Mutating a nanobody against a Stachybotrys PRELI/MSF1 domain

Target, from a Stachybotrys PRELI/MSF1 domain-containing protein: MKVFSNTVTFDYSWDEVSTANWRKYGPWNNKSEHVIAVDTLSREVDPSTGILRTERLITCKQSAPEWIKSMMGSKCDESYVFEASYVDPSNKTLTMVSQNLTWSNLVSVQEEVVYRPASAAQTQFLQSARITALCGGWQRIKNGIEDTLVTRFRENAVKGREGFERVLEMSRIVFAEERARQQAAGMI

Starting nanobody (VHH): DVQLVESGGGLVQPGGSLRLSCAASGRTSGIALMGWFRQAPGKAREFVVAISSDGGTGDAVSLEGRFTISRDNAKNTVYLQINSLRPEDTAVYYCASLALVLGPGSPQLIPDDYWGQGTLVTVSS

The predicted pose of the binder on its target:
């Protein structure tokens, strides 16, 4: 098992981040074009804590590579990620845990992201990923697979941050325009 | 993109040895595995041997250790050493790479592969 960790501060409040997060896989994010569907599987509020738990299935397009078909006979044009999110408004935290479902018998990639206030106008993003190669007959190659994916995760963390920054920018503009319309309309 | 170019195939007598080369070029940073497959006439393509970026190897059990893969990272080249050649080893040998790619902003695992054009190995008396 190998671990990747990353910490970033966004110049957006936690309220802005927690609101914009629902659009992370939307059209404002030019780094999410590989995502073709996002399905909400459940959404429940824990009555004892007030925490909102949402489960989503994220579907991405892909072509099954010939190497995999030659060894396993698998046909798969799509890949799936499971996401569970926890919004705790009392403690101002948004926690997201994600797991690859497709190819999980080859490699398990588990990601945890926490958004929490750094200040009234800034939000801290804490990211970790646990990468475990699960190829049973390939014990000697597991470390190389894990190292390769840690490097890829580091590279993709930059792209993921850029994509979400664009969502935050657009969200701020849209809400500022909506507030201006409401003020104009709400003056009786 | 990754391009793979095989070389070193040819005619060999039974019991001989042969060394195949595969040079990789392009975007090689995402390659988790390099390996060799072979396809005998009238048969399905079969796995021979693979090597990871850190030098770990795995082979098909049926080949009894006669096939050895090695890597020269400075040249982005993998080699297949074939010893004690038998007529049933006659096949087109393909170099292949397996990249493990992640989708931006998620742990979306996307395996992808690239293949060479193949090099013919003929073992005959």
């Amino acid at each position: 098992m190998k671990v990747f960790s990353n910490t970033v501060t966004f110049d957006y409040s936690w309220d802005e981040v927690s609101t914009a997060n629902w659009r992370k896989y939307g059209p404002w994010n030019n780094k999410s074009e590989h995502v073709i569907a996002v399905d909400t599987l459940s959404r429940e509020v824990d009555p004892s804590t007030g925490i909102l738990r949402t489960e989503r299935l994220i579907t991405c397009k892909q072509s099954a590579p010939e190497w995999i078909k030659s060894m396993m006979g698998s046909k798969c044009d799509e890949s799936y990620v499971f996401e569970a999110s926890y919004v705790d408004p009392s403690n101002k935290t948004l926690t997201m845990v994600s797991q690859n479902l497709t190819w999980s018998n080859l490699v398990s990639v588990q990601e945890e992201v926490v958004y929490r206030p750094a200040s009234a106008a800034q939000t801290q993003f804490l990211q970790s990923a646990r990468i475990t190669a699960l190829c049973g007959g390939w014990q000697r190659i597991k470390n190389g697979i894990e190292d390769t994916l840690v490097t890829r995760f580091r590279e993709n963390a930059v792209k993921g941050r850029e994509g979400f920054e664009r969502v935050l920018e657009m969200s701020r503009i849209v809400f500022a325009e909506e507030r201006a319309r409401q003020q104009a309309a709400g003056m009786i | 993109d990754v391009q793979l170019v095989e070389s070193g195939g040819g005619l060999v007598q039974p019991g001989g040895s042969l060394r195949l080369s595969c040079a990789a070029s392009g975007r090689t940073s995402g390659i988790a595995l390099m390996g060799w497959f072979r396809q005998a006439p009238g048969k399905a393509r079969e796995f021979v041997v693979a090597i990871s970026s850190d030098g770990g190897t795995g082979d098909a059990v049926s080949l009894e250790g006669r096939f050895t893969i090695s890597r020269d990272n400075a040249k982005n080249t993998v080699y297949l050493q074939i010893n004690s050649l038998r007529p049933e080893d006659t096949a087109v040998y393909y170099c292949a790479s397996l990249a493990l790619v992640l989708g931006p902003g998620s742990p979306q695992l996307i395996p992808d592969d690239y293949w060479g054009q193949g090099t013919l190995v003929t073992v005959s008396s």

In the starting model, the binder's CDR3 ran from the target's Pro65–Trp67 segment, across a sheet bearing Val81 and Val109, to a helical face around Leu149 and Asn156. CDR1 and CDR2 lay against the target's Ile141–Thr148 stretch, and the framework helped cover its Trp67. Both chains are numbered sequentially, without antibody numbering; mutated residues are the binder's and their contact partners the target's. All structures and binding effects here were computed, and none was measured.

1. Gly103→Leu, Pro104→Ser and Asp113→Glu, all in CDR3, were predicted to improve binding. Leu103 packed against His34, which the glycine had only grazed. Ser104 traded proline's contacts with His34 and Lys159 for Phe153, Ala157 and a hydrogen bond to the Asn156 backbone. Glu113 kept aspartate's hydrogen bonds to the Glu66 and Trp67 backbone. All three were carried forward, their individual contributions unresolved.

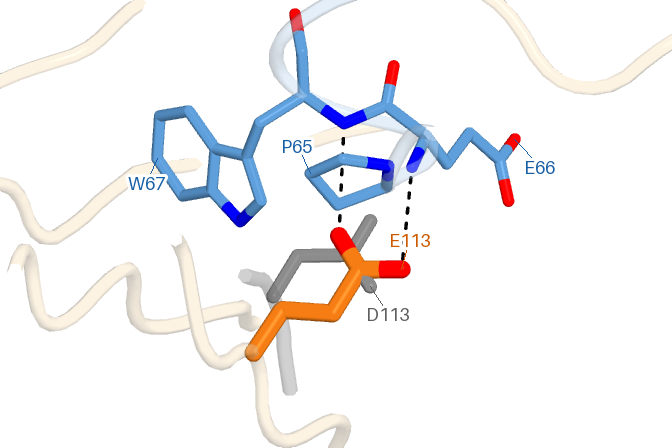
Asp113→Glu beside target Pro65, Glu66 and Trp67, with the old side chain gray, the new one orange and target residues blue. Throughout, dashed lines are the polar contacts of just the one model drawn; the text follows the consensus of the predictions, so the two can differ.

2. Leu100→Phe, Gly105→Tyr and Pro111→Arg scored below the best design so far. Phe100 still met Leu149, and Tyr105 reached Val113 and Phe125 but lost glycine's backbone bonds to Lys24 and Tyr25. Arg111 gave up proline's packing on Pro65 and Trp103 for a bond to the Ser63 backbone, perhaps a poor exchange on a nonpolar patch.

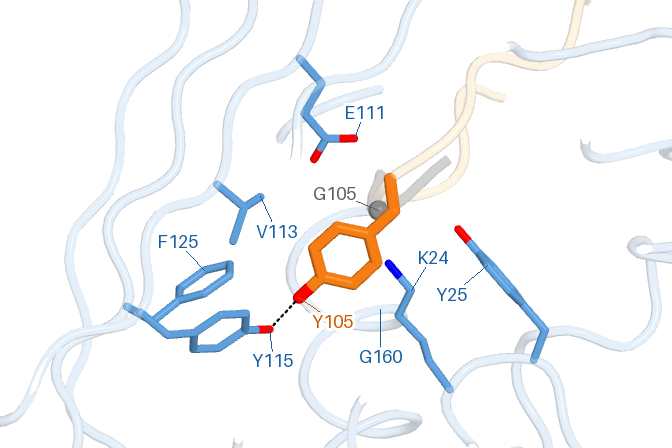
Gly105→Tyr with target Lys24, Tyr25, Glu111, Val113 and Phe125.

3. Ser52→Thr in CDR2, with Leu100→Ile and Ser104→Phe, was predicted to be strongly deleterious. The original residues had touched Ile141, Leu149 and Phe153, respectively. Added branching or bulk may have fitted badly, but the candidate could not be placed reliably enough to tell.

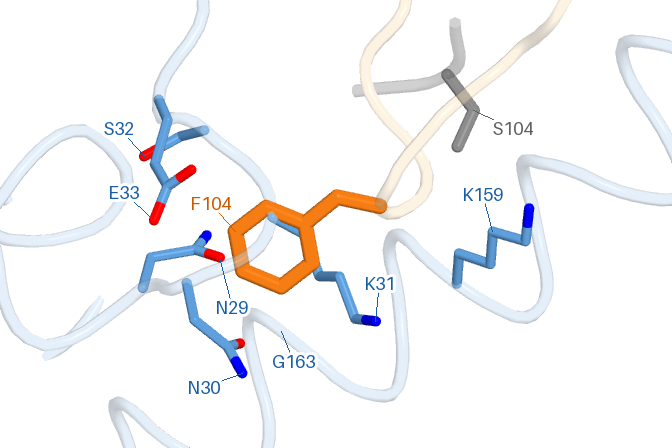
Ser104→Phe laid onto the earlier pose, near target Asn29–Glu33 and Lys159.

4. With Ser97→Arg, Leu98→Ile and Leu102→Arg, the modelled interface deteriorated sharply. The nanobody sat differently: positions 97 and 98 left Trp67, Ile98 met Phe82, and neither arginine found a stable partner. Leu102 had lain among Val109, Ile131, Leu149 and Phe153, hydrophobic surroundings that would probably disfavor a charge.

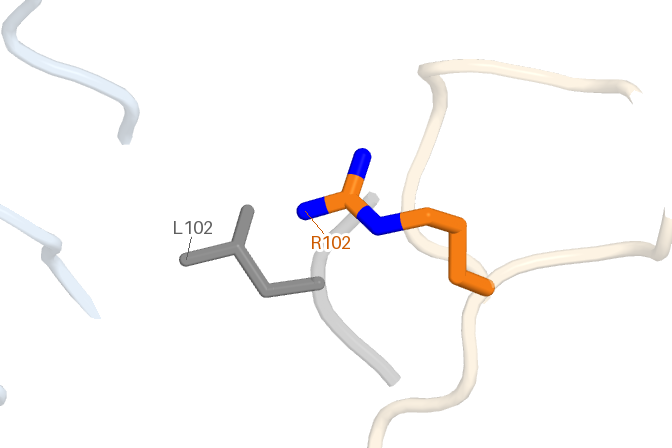
Leu102→Arg, with the old binder laid onto the new pose and no target residue close enough to draw.

5. Ser104→Gly, Pro107→Ser and Glu113→Asp scored far below the best design so far. Gly104 lost serine's contacts, and Asp113 kept the bond to the Glu66 backbone but not to Trp67. Ser107 hydrogen-bonded to Glu111 and Gln127, abandoning proline's seat on Val81, Ser98 and Val109. Losing that ring's packing and rigidity was a plausible cost.

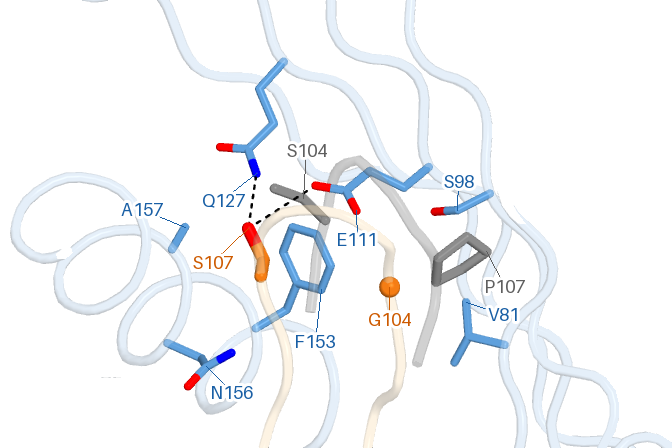
Pro107→Ser and Ser104→Gly near target Val81, Glu111, Gln127 and Asn156, with the old binder laid onto the new pose.

6. Val101→Asp, Ser104→Gly and Asp112→Tyr were predicted to be beneficial. Where valine had scarcely reached the helix, Asp101 formed a salt bridge with Arg152 and a hydrogen bond to Asn156, the likeliest source of the gain. Gly104 again shed serine's contacts, so these appeared dispensable, and neither residue at 112 steadily touched the target. This became the best design so far.

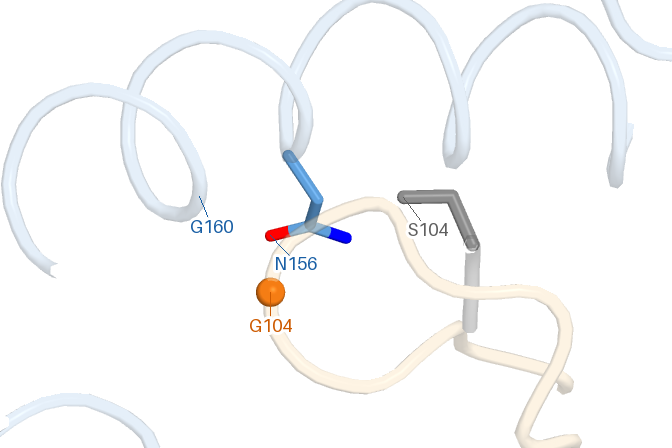
Ser104→Gly near target Asn156 and Gly160, with the old binder laid onto the new pose.

7. Thr57→Glu in CDR2, Asp101→Gln and Glu113→Tyr were predicted to impair binding severely. No dependable pose emerged. Thr57 had only brushed Arg140 and Ile141, but the other mutations removed the carboxylates that engaged Arg152 and the Glu66–Trp67 backbone, which may have mattered more.

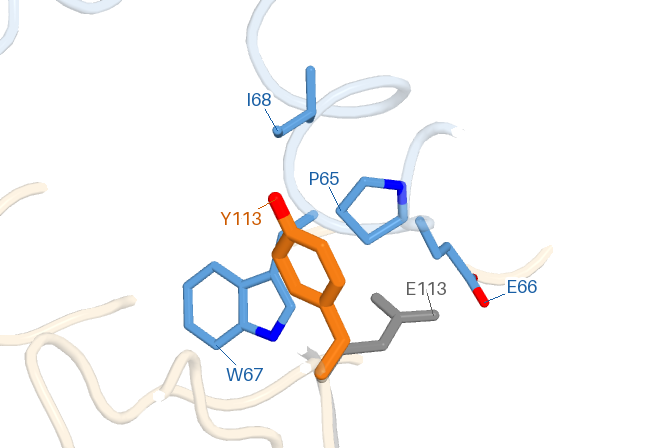
Glu113→Tyr laid onto the earlier pose, beside target Pro65–Ile68.

8. Ser106→Gly was predicted to be neutral and was not retained. Both residues merely skimmed Glu111 and Phe153, suggesting that the hydroxyl contributed little.

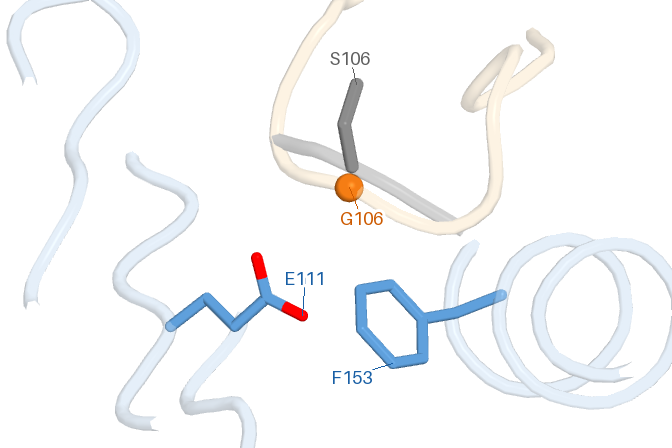
Ser106→Gly near target Glu111 and Phe153.

9. Leu109→Ile scored about level with the best design so far, which stayed in place. Isoleucine kept Trp103 and exchanged Leu149 for Asn100, Val107 and Val109. This largely nonpolar patch seemed to accept either shape.

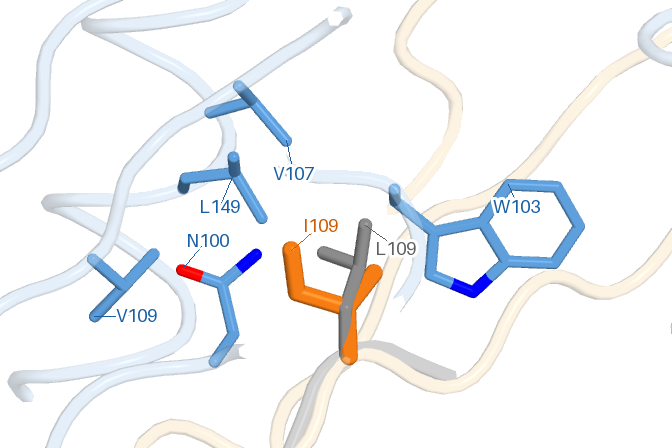
Leu109→Ile among target Asn100, Trp103, Val107, Val109 and Leu149.

10. Ala32→Ile in CDR1, with Ala50→Ser and Ser53→Asn in CDR2, was predicted to be deleterious. Ile32 added Ile145 to its Thr148 contact, but Ser50 left Trp67 for Trp138, and Asn53 bonded to Thr148 while losing the Gly144 backbone. The binder's Ser97 and Asp54 also lost bonds to the target's Trp67 and Asn143, respectively, possibly outweighing the added packing.

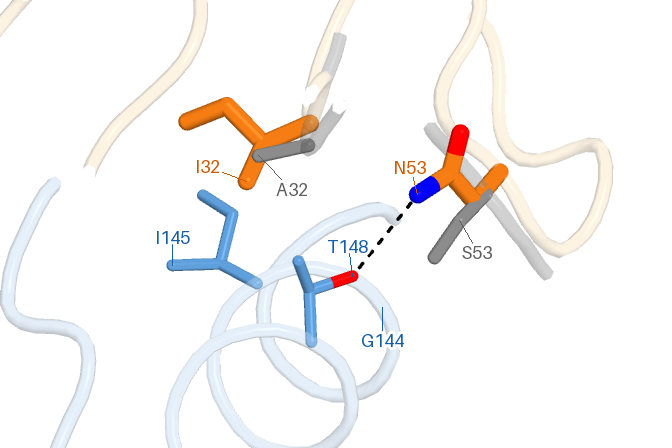
Ala32→Ile and Ser53→Asn against target Gly144, Ile145 and Thr148.

11. Gly58→Ala in CDR2 improved the modelled interface and was carried forward. Glycine had hardly reached Ile141, whereas the new methyl packed against both Ile141 and Trp138. The binder's Leu33 and Leu100 also gained the target's Ile145, and its Phe47 gained Met71. Filling a small hydrophobic gap apparently helped the surrounding surfaces settle together.

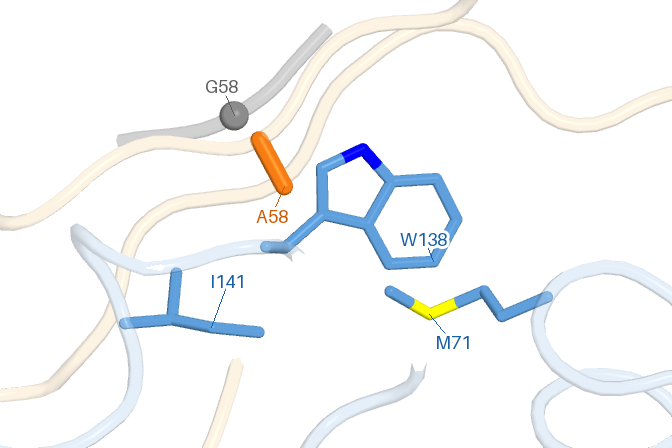
Gly58→Ala with target Met71, Trp138 and Ile141.

12. Leu100→His was predicted to impair binding greatly. Leucine had rested on Ile145 and Leu149, and with histidine the binding position became uncertain. A polar ring probably suited that hydrophobic face poorly. Since phenylalanine and isoleucine had also appeared in lower-scoring candidates, shape might matter too, though neither was tested alone.

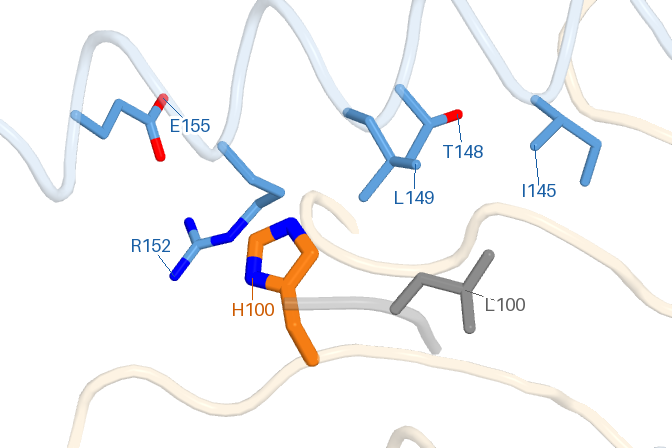
Leu100→His laid onto the earlier pose, near target Ile145, Leu149 and Arg152.

13. Gly30→Ser in CDR1, Ser53→Arg and Asp54→Asn scored below the best design so far. Ser30 moved onto Arg152, while Arg53 remained as marginal as serine. Asn54 replaced a potentially repulsive approach to Asp147 with a hydrogen bond, but lost the bond to Asn143. The binder's Ala58 also slipped off the target's Ile141.

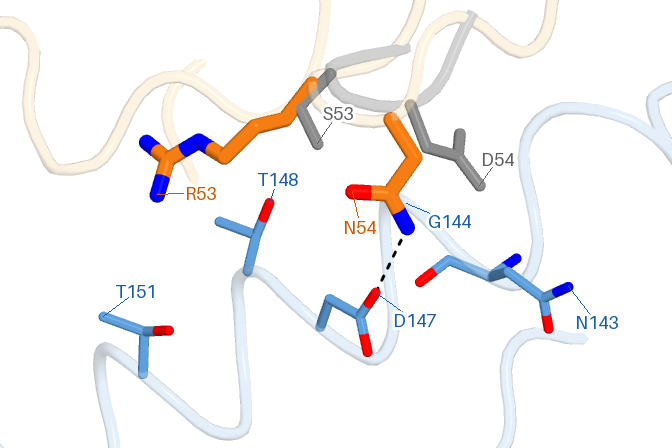
Ser53→Arg and Asp54→Asn near target Asn143, Gly144, Asp147 and Thr148.

14. Ser106→Gly, now alongside Ala58, again left predicted binding essentially unchanged and was set aside. Contact with Glu111 and Phe153 stayed faint, and the binder's Phe47 lost the target's Met71 without evident cost.

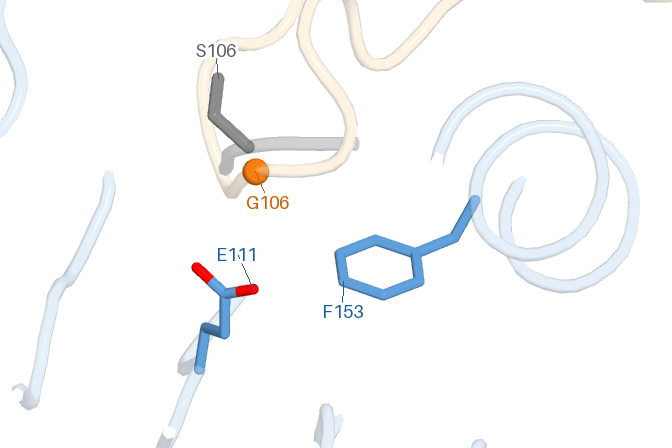
Ser106→Gly beside target Glu111 and Phe153.

15. Combining Gly30→Ser, Asp54→Asn and Ser106→Gly made the modelled interface deteriorate. Ser30 again met Arg152, Asn54 switched from Asn143 to Asp147, and Gly106 stayed peripheral. The binder's Leu33 and Leu100 lost the target's Ile145. As Gly106 alone was neutral, suspicion fell on the pair shared with candidate 13, without separating them.

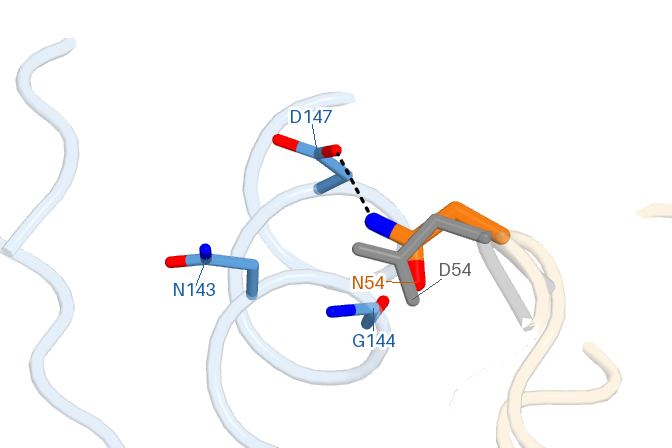
Asp54→Asn with target Asn143, Gly144 and Asp147.

16. Ser52→Val, Ala96→Val and Glu113→Trp were predicted to be highly deleterious. The valines kept the existing contacts with Ile141 and Trp67, respectively. Trp113 packed on Pro65 and Ile68 but lacked glutamate's bonds to the Glu66–Trp67 backbone, and the binder's Leu33 lost the target's Trp67, Met71 and Ile141. The larger side chains may have pushed the surfaces apart.

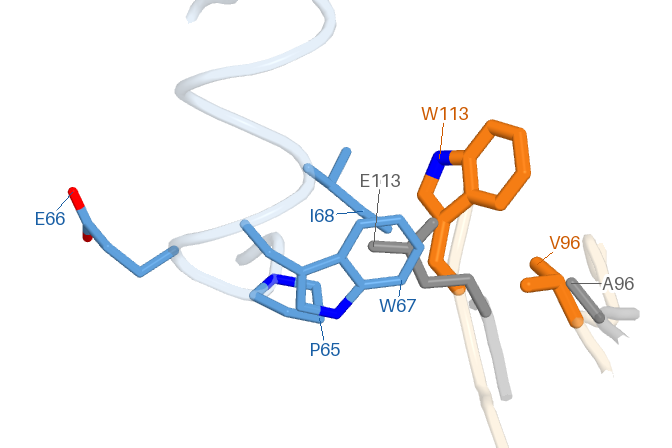
Ala96→Val and Glu113→Trp beside target Pro65–Ile68.

17. Asp101→Glu, Gly105→Trp and Leu109→Val were together predicted to be neutral and were not adopted. Glu101 kept the Arg152 salt bridge but lost Asn156. Trp105 reached Tyr25 and Asn29, where glycine had made little contact, while Val109 kept Val107 and lost Leu149. Gains and losses may have cancelled.

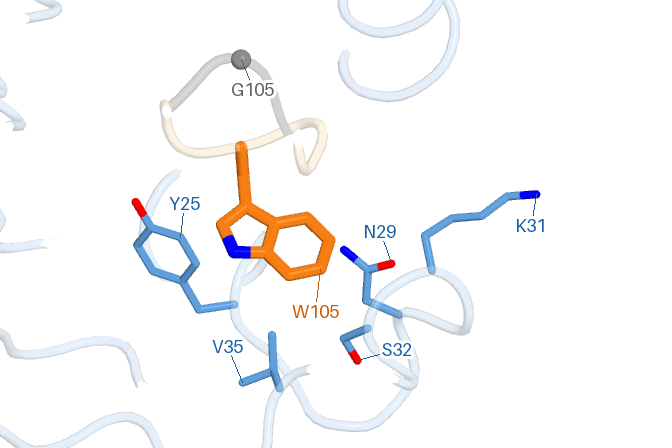
Gly105→Trp near target Tyr25 and Asn29, with the old binder laid onto the new pose.

The best design overall was candidate 11, carrying Gly58→Ala, Val101→Asp, Gly103→Leu, Pro104→Gly, Asp112→Tyr and Asp113→Glu. It scored far above the start, with a confidently predicted interface.

Final nanobody: DVQLVESGGGLVQPGGSLRLSCAASGRTSGIALMGWFRQAPGKAREFVVAISSDGGTADAVSLEGRFTISRDNAKNTVYLQINSLRPEDTAVYYCASLALDLLGGSPQLIPYEYWGQGTLVTVSS

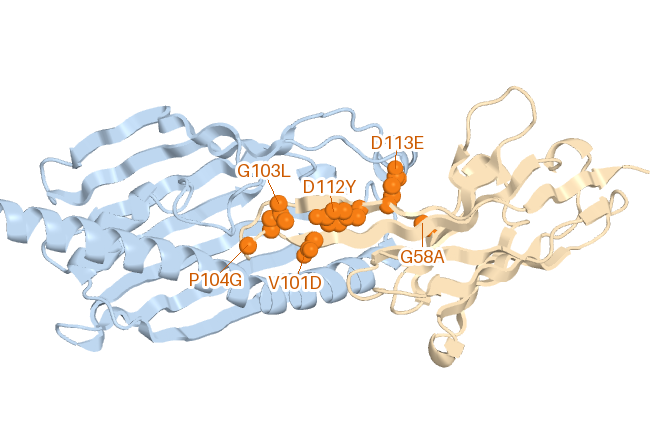
The final complex, with the target pale blue, the binder pale orange and side chains that differ from the start as orange spheres.

The predictions favored close hydrophobic packing, flanked by well-placed acidic residues. The target's Trp67 was enclosed by the binder's Leu33, Phe37, Ala50, Ala96 and Leu98. Along the target's Trp138–Phe153 surface, the models preferred alanine over glycine at binder position 58 and leucine over histidine at 100, and retained Leu102. The binder's Pro107 covered the sheet, and its Pro111 lay against the target's Pro65 and Trp103. Among polar contacts, the favored binder residues were an acid at 101 for Arg152, Glu113 for the Glu66–Trp67 backbone, and Asp54 for Asn143, despite nearby Asp147. Binder position 106 tolerated serine or glycine, and 109 tolerated other aliphatic residues.

The clearest change to avoid was histidine at binder position 100. On the weaker evidence of combined mutations, the predictions also disfavored arginine at 102 or 111, serine at 107, aromatics at 113, branched residues at 52, and Ser30 paired with Asn54.